Changing a nanobody against a HicA family toxin

The nanobody covers a patch of a bacterial HicA family addiction module toxin where strands, loops and a helical surface meet. The strands mix basic and hydrophobic side chains, the loops offer small residues and histidines, and the helical side brings a leucine together with polar and charged groups.

Target sequence: MPKLPALTAKELVRVLKRTGFQEDRQKGSHLILIHPTTKRRAVVPVHAGRTLKLPLLRTIIEKDMGITVAEFLRLLKRH

Starting nanobody: QVKLEESGGGLVQAGGSLRLSCAASGSLNSNFIVGWFRQAPGKEREFVADILLRDDGIYYADSVKGRFTIYRDNYKNTVYLQMNSLKPEDTAVYYCNADNYRTNRDYWGQGTQVTVSS

The two are predicted to dock like this:
Amino acid sequence: MPKLPALTAKELVRVLKRTGFQEDRQKGSHLILIHPTTKRRAVVPVHAGRTLKLPLLRTIIEKDMGITVAEFLRLLKRH
Amino acid sequence: QVKLEESGGGLVQAGGSLRLSCAASGSLNSNFIVGWFRQAPGKEREFVADILLRDDGIYYADSVKGRFTIYRDNYKNTVYLQMNSLKPEDTAVYYCNADNYRTNRDYWGQGTQVTVSS
């Protein structure tokens, strides 16, 4: 099973943007992004300096982005 | 559509507790972010706490962390804010908000006044 590292919201958002997501708006503690082609939406809690809990990170990867953890790790290692 | 009705506000002495309720009529599915905002006189409305219904992820503003607890009751379609160790600076109108992040529609309650005397 590929190991997910601890990521901050900022680091996750950077990968989301590489895959075509754009920031839509922020509501309270959550940043909402939309992929204009696929119409997928990602919902990311934003707390400066804190890392995302791993079950949440997996949900965002698999459900919101619609990719595997392996593909996400490949994207994360670029740049 | 969704209607929200807040209750539970009132006058309380500093150090006291109140529990706010936000009862929703209409459908609150997993696409909703539900939470509380507050507005003191002469100030802009500020975030207090919210829950993302998809995963029950709960987040708090720093000013209330450790004193306030947000939670939900799915059977009653209600979100609560337990406010402990209240301070005069918590005095505000508290608003419930339900925001559907997939449709960009959001819904606000009418507000409930919380007044904390010193």

All structures and changes in binding described here are computed predictions, with nothing measured in the lab. Residues are numbered sequentially along each chain, without an antibody numbering scheme. Each mutant is made from, and compared with, the best nanobody so far, called the parent.

What does Y59L do in CDR2? It is predicted to impair binding severely. The parent's tyrosine lies against target S29, H30, P45 and H47, while the leucine mutant has no reliable placement. A broad aromatic ring probably fits this surface better than a branched side chain.

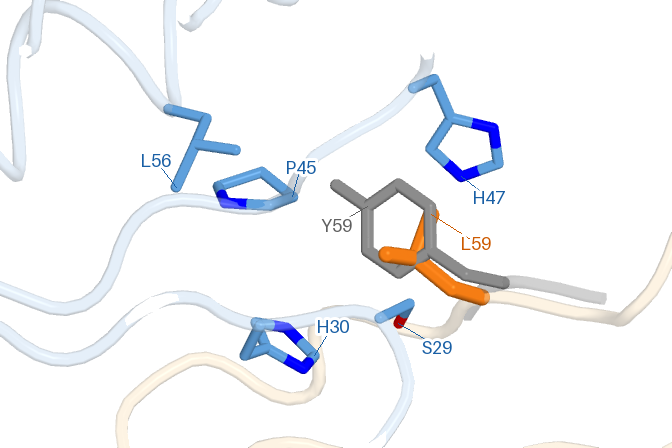
Y59L beside target S29, H30, P45 and H47, with the old side chain gray, the new one orange and target residues blue. These views use one predicted model apiece and draw its polar contacts as dashes; the text counts only contacts that most of the models share.

How do R54Y, Y59V and R102Y fare together? The mutant underperforms badly in silico. In the parent, R54 forms a salt bridge with target D64, Y59 covers the patch around target P45, and the R102 backbone in CDR3 hydrogen-bonds to target R41. No dependable complex emerges, and the blame cannot be divided.

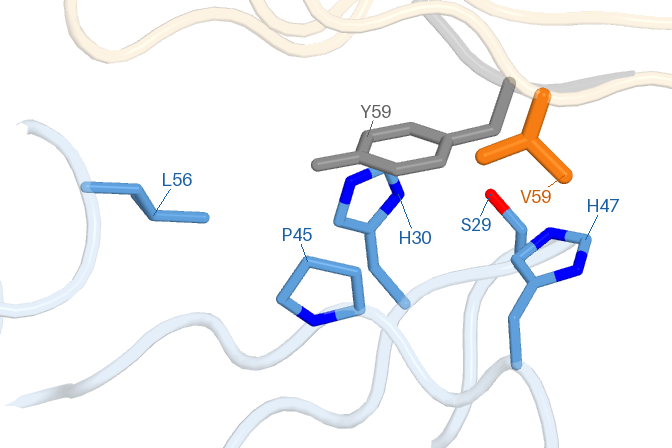
Y59V near target S29, H30, P45 and H47.

What about G57S in CDR2 with D99Y in CDR3? The pair is predicted to be damaging. Binder G57 has no steady contact, whereas D99 pairs its charge with target R25 and K27. The mutant's placement is uncertain, so its contacts cannot explain the result.

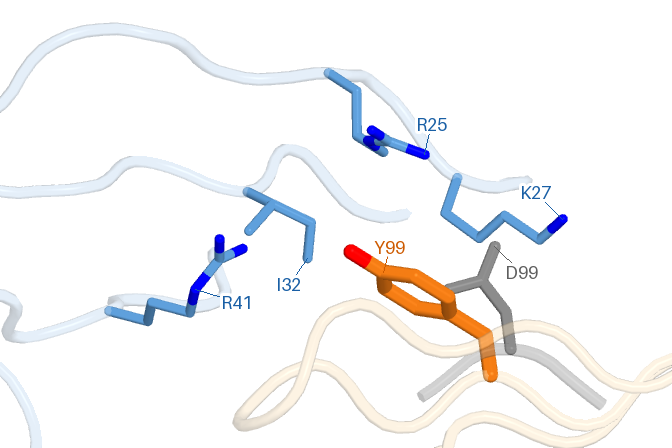
D99Y near target R25, K27, I32 and R41.

What follows from L52F, N97P and N104E? They are predicted to destabilize the complex. Binder F52 keeps the leucine's contacts with target H30 and V43, but P97 loses a hydrogen bond to target K27. Binder E104 trades hydrogen bonds with target D24, R25 and R41 for a salt bridge to that same R41, and may be repelled by nearby target D24.

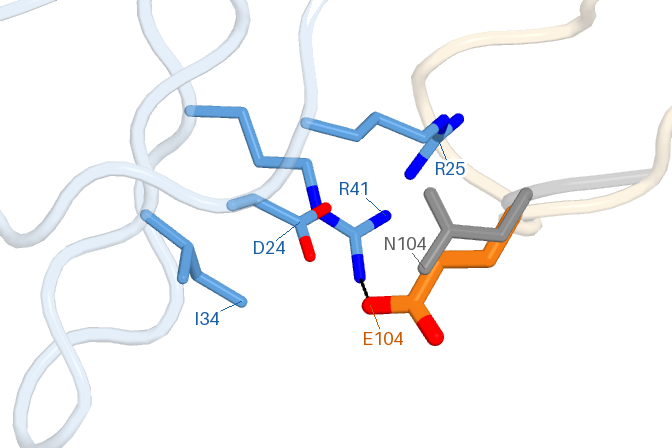
N104E among target D24, R25, I34 and R41.

How does the nanobody take I33R with D50M? Predicted binding is strongly impaired. The parent's I33 in CDR1 rests on target H30, and its D50 in CDR2 hydrogen-bonds to target S29 and H30. Methionine cannot reproduce those bonds, which may be one reason the mutant finds no convincing position.

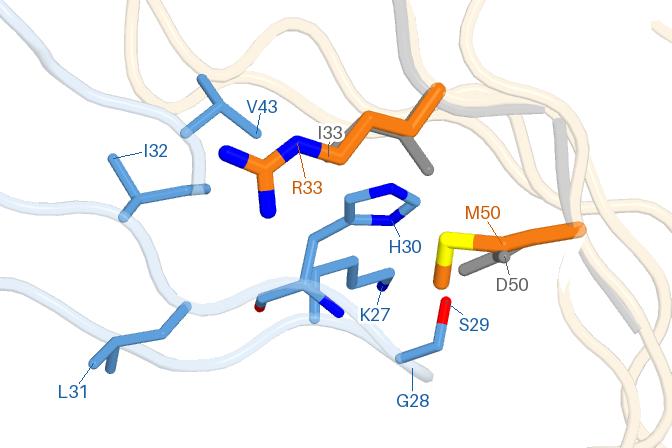
D50M and I33R laid onto the earlier design's pose, near target G28, S29 and H30.

What happens with D50T and Y101V? This mutant greatly underperforms in silico, and its bound arrangement is unclear. The parent's Y101 in CDR3 lies on target I32 and V43, while D50 bonds to the target's S29 loop. Either shorter replacement might fail to reach its partners.

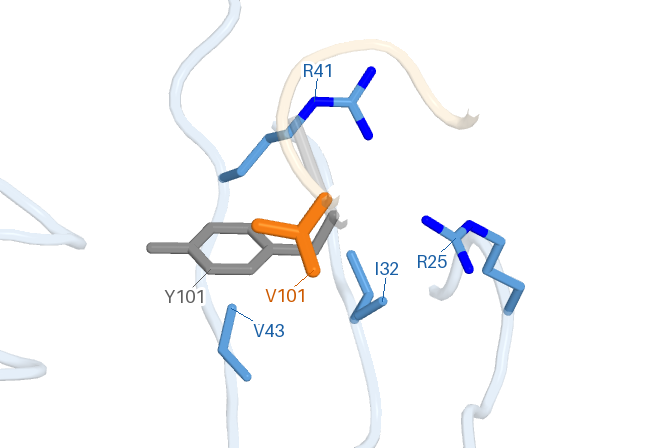
Y101V near target I32, R41 and V43.

What is the effect of D99Y with R105A, both in CDR3? They are predicted to improve binding, and the mutant becomes the parent. Binder Y99 gives up the aspartate's salt bridges and lies against target R25, K27 and I32, plausibly using the long carbon stems of the basic residues as a packing surface. Binder position 105 has no steady contact before or after, though its change may contribute.

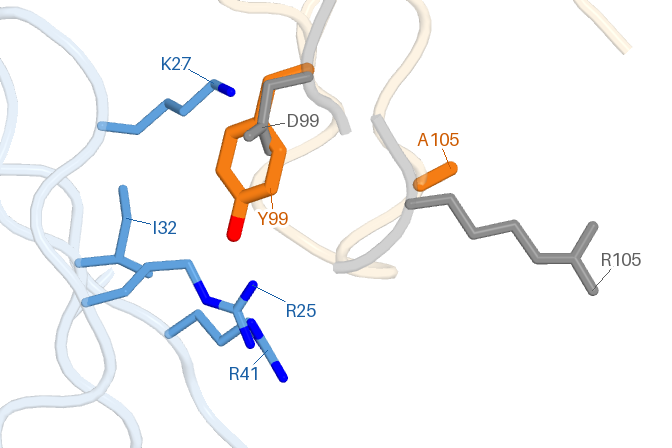
D99Y and R105A, with target R25, K27, I32 and R41.

Does I58A in CDR2 matter? It outperforms the parent in silico and is carried forward. Neither side chain steadily touches the target. Binder D50 gains packing against target S29, so the effect may be an indirect adjustment of the loop.

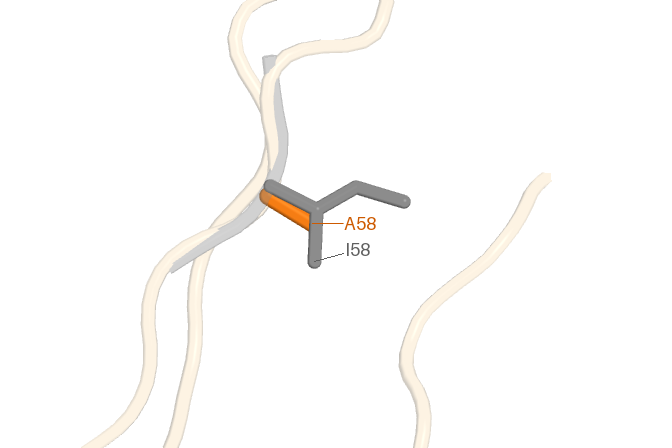
I58A, with no target residue close enough to be drawn.

What comes of R54T, G57S and R102G? The combination is predicted to stabilize the complex, and all three changes join the parent. Both arginines had been paired with target D64. Now binder T54 rests on target L56 and T59, S57 grazes target K53, and G102 brushes target R41. Binder N31 also gains a hydrogen bond to target K63, and binder L52 reaches target L56. Removing the bulky arginines may let the loops settle against the helical surface, although no change is isolated.

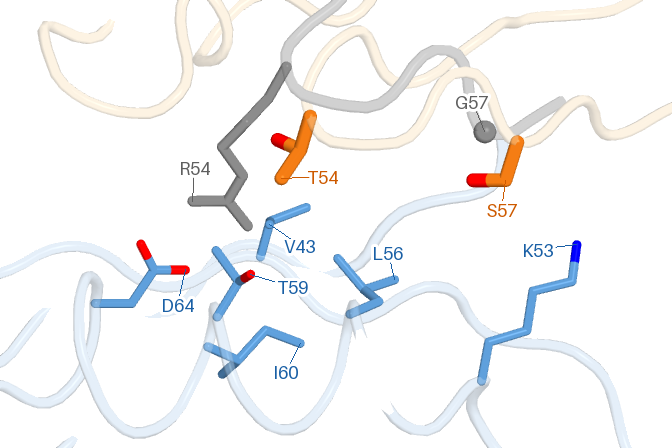
R54T and G57S near target K53, L56, T59 and D64.

How does D50Y with Y101L compare? It is predicted to be highly damaging, with no trustworthy complex. The parent's Y101 now fits among target I32, R41, A42 and V43 and hydrogen-bonds to target K63 and D64. Leucine lacks its ring and hydroxyl, while a tyrosine at binder position 50 may crowd the target's S29 loop.

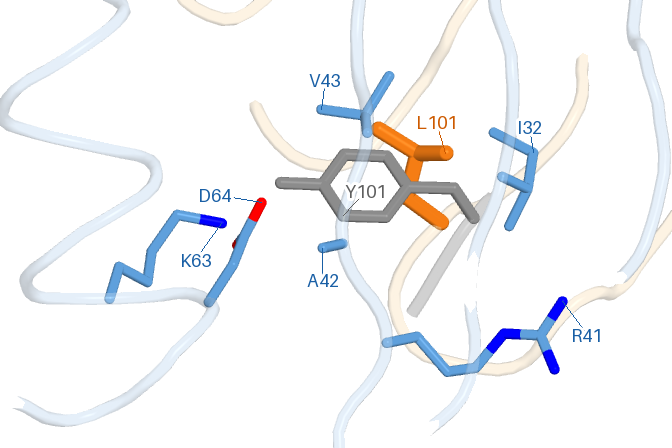
Y101L laid onto the earlier design's pose, near target I32, V43, K63 and D64.

What if D55F accompanies the reversal Y99D? The mutant underperforms by a wide margin in silico. In CDR2, F55 extends the aspartate's contact with target L56 to target P55 and T59. Binder D99 regains its salt bridges but loses target I32, and hydrogen bonds from binder positions 99, 101 and 104 to target R41 disappear. Those losses may outweigh the added contacts.

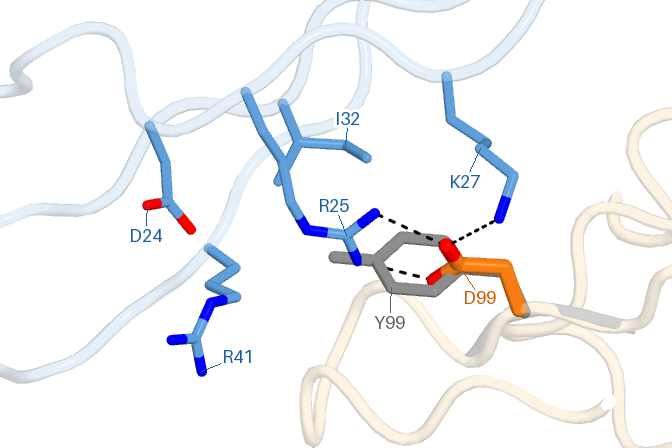
Y99D near target R25, K27, I32 and R41.

And D55Y alone? It is predicted to impair binding. The tyrosine touches target K53 and P55 instead of target L56. Losing negative charge near a lysine could matter, but the contacts give no clear cause.

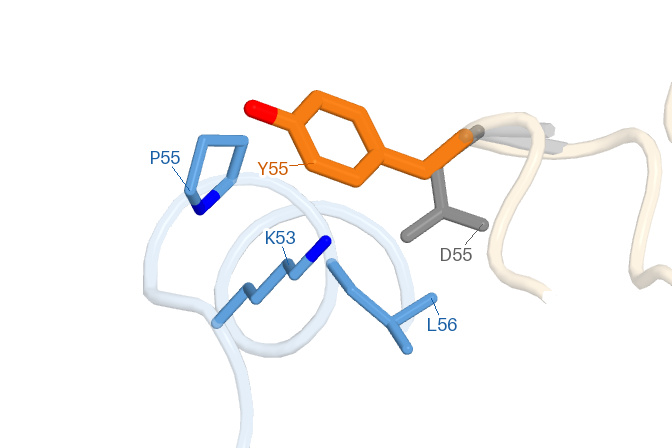
D55Y beside target K53, P55 and L56.

What do Y101I and T103I do in CDR3? They are predicted to destabilize the complex greatly, leaving its geometry unresolved. The parent's T103 only skims target R41, whereas Y101 spans the strands and helical surface. Loss of the ring is the likelier cause, though it is not tested alone.

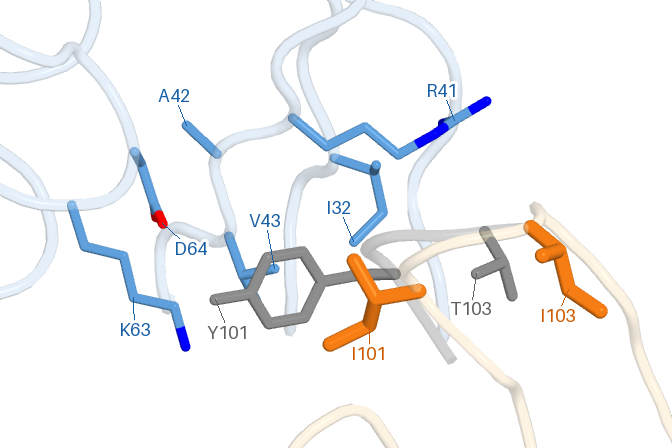
Y101I and T103I near target I32, R41, V43 and D64.

Where does D55L with the reversal G102R lead? The mutant underperforms in silico. Binder L55 keeps target L56 and adds target P55, and binder R102 recovers its salt bridge to target D64. However, binder N31 and Y101 lose their hydrogen bonds to target K63, and Y101 leaves target I32. The arginine may be disturbing these partners.

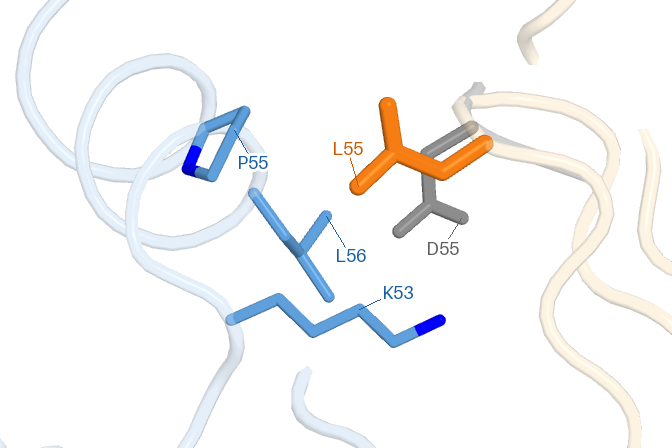
D55L beside target K53, P55 and L56.

What does D50T do by itself? It is predicted to be severely damaging, and the nanobody cannot be placed with confidence. Aspartate accepts hydrogen bonds from the target's S29 backbone and H30. Threonine, neutral and branched close to the backbone, probably cannot hold that arrangement.

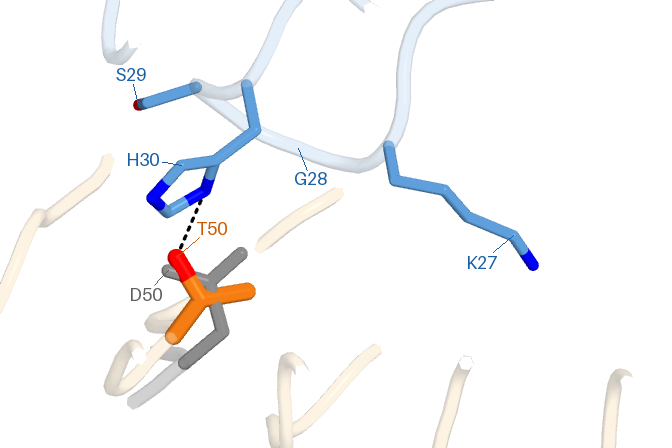
D50T beside target K27, G28, S29 and H30.

How do Y59F, Y101R and G102L perform? Together they are predicted to impair binding sharply. Binder F59 loses target H30 and reaches target R50, while the L102 backbone bonds to target R41. Binder R101 holds target V43 and forms a salt bridge with target D64, but lacks much of the tyrosine's packing. Binder D50 also loses its bond to target S29. The new charge pair apparently does not compensate.

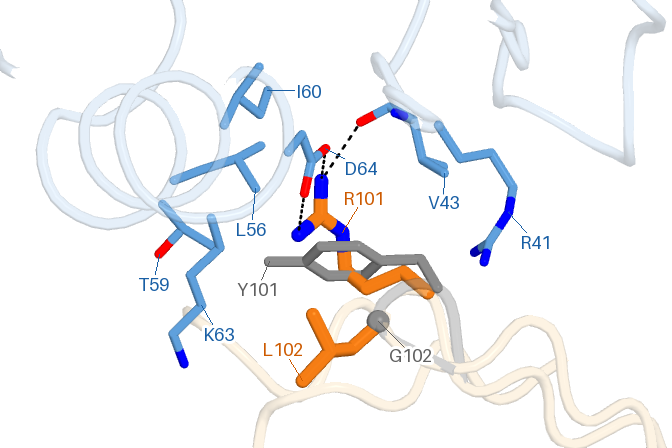
Y101R and G102L near target R41, V43, K63 and D64, with the old binder laid onto the new pose.

What about Y59E with Y99F? The pair is predicted to destabilize the complex. Binder E59 hydrogen-bonds to target H47 but no longer covers target H30 and P45. Binder F99 keeps the ring's packing but, lacking a hydroxyl, loses the bond to target R41. Either loss could account for the result.

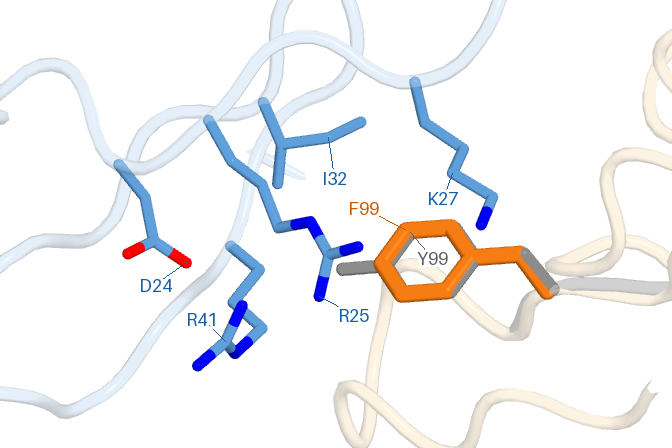
Y99F near target R25, K27, I32 and R41.

What results from L52V, T54K and Y59F, all in CDR2? The mutant heavily underperforms in silico and has no well-defined position. Valine may fall short of target H30, V43 and L56, which the leucine touches. Lysine adds length and charge where threonine meets target L56 and T59, and phenylalanine removes the hydroxyl of binder Y59. Their separate effects are unknown.

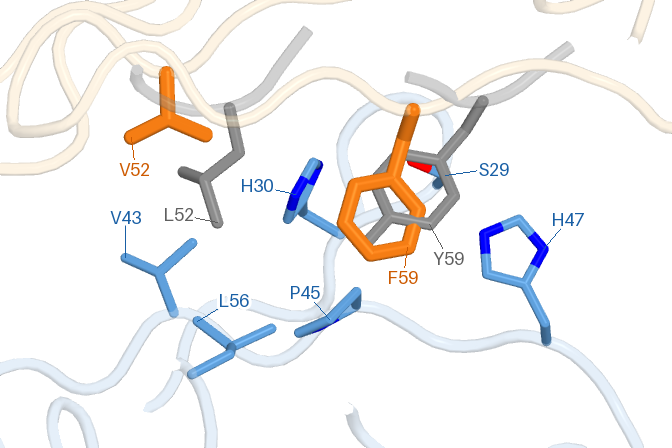
Y59F and L52V near target S29, H30, V43, P45 and L56.

How does the parent respond to L52W, Y59K and D106I? The changes are predicted to be very damaging, and no credible complex is found. Tryptophan may overfill the space by target V43, lysine removes the ring lying on target P45, and isoleucine cannot keep the CDR3 salt bridge to target K27. Any of these could contribute.

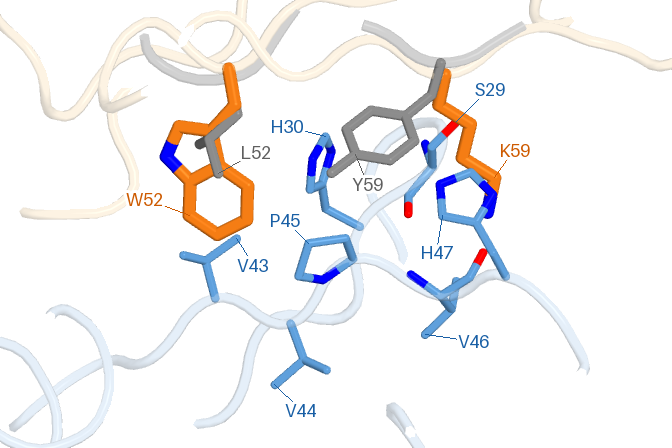
Y59K and L52W laid onto the earlier design's pose, near target H30, V43, P45 and H47.

The best design overall carries R54T, G57S, I58A, D99Y, R102G and R105A. It far outperforms the starting nanobody in silico, and its interface is predicted with confidence. It includes G57S and D99Y, which underperform as a pair in the starting design, so a change's value appears to depend on its company.

Final nanobody: QVKLEESGGGLVQAGGSLRLSCAASGSLNSNFIVGWFRQAPGKEREFVADILLTDDSAYYADSVKGRFTIYRDNYKNTVYLQMNSLKPEDTAVYYCNAYNYGTNADYWGQGTQVTVSS

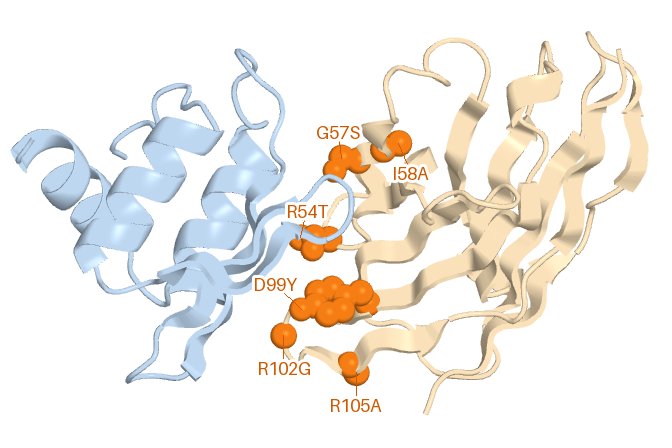
The final complex, with the target pale blue, the binder pale orange and side chains that differ from the start as orange spheres.

Against this target, the predictions favor an aspartate at binder position 50 to hydrogen-bond with target S29 and H30, and a tyrosine at 59 to cover the patch around target P45 and H47. Single changes support both. Combined changes point to a tyrosine at binder position 99, lying along target R25, K27 and I32, and another at 101, linking the strands to target K63 and D64. Around these, the favored binder has leucine at 52 and threonine at 54 against target L56, glycine at 102, alanine at 58, and an aspartate at 106 paired with target K27.

The predictions disfavor replacing binder D50 or those tyrosines, and putting large hydrophobic side chains in place of binder D55. They also argue against adding salt bridges at the expense of existing packing and hydrogen bonds, even on a surface as charged as this one.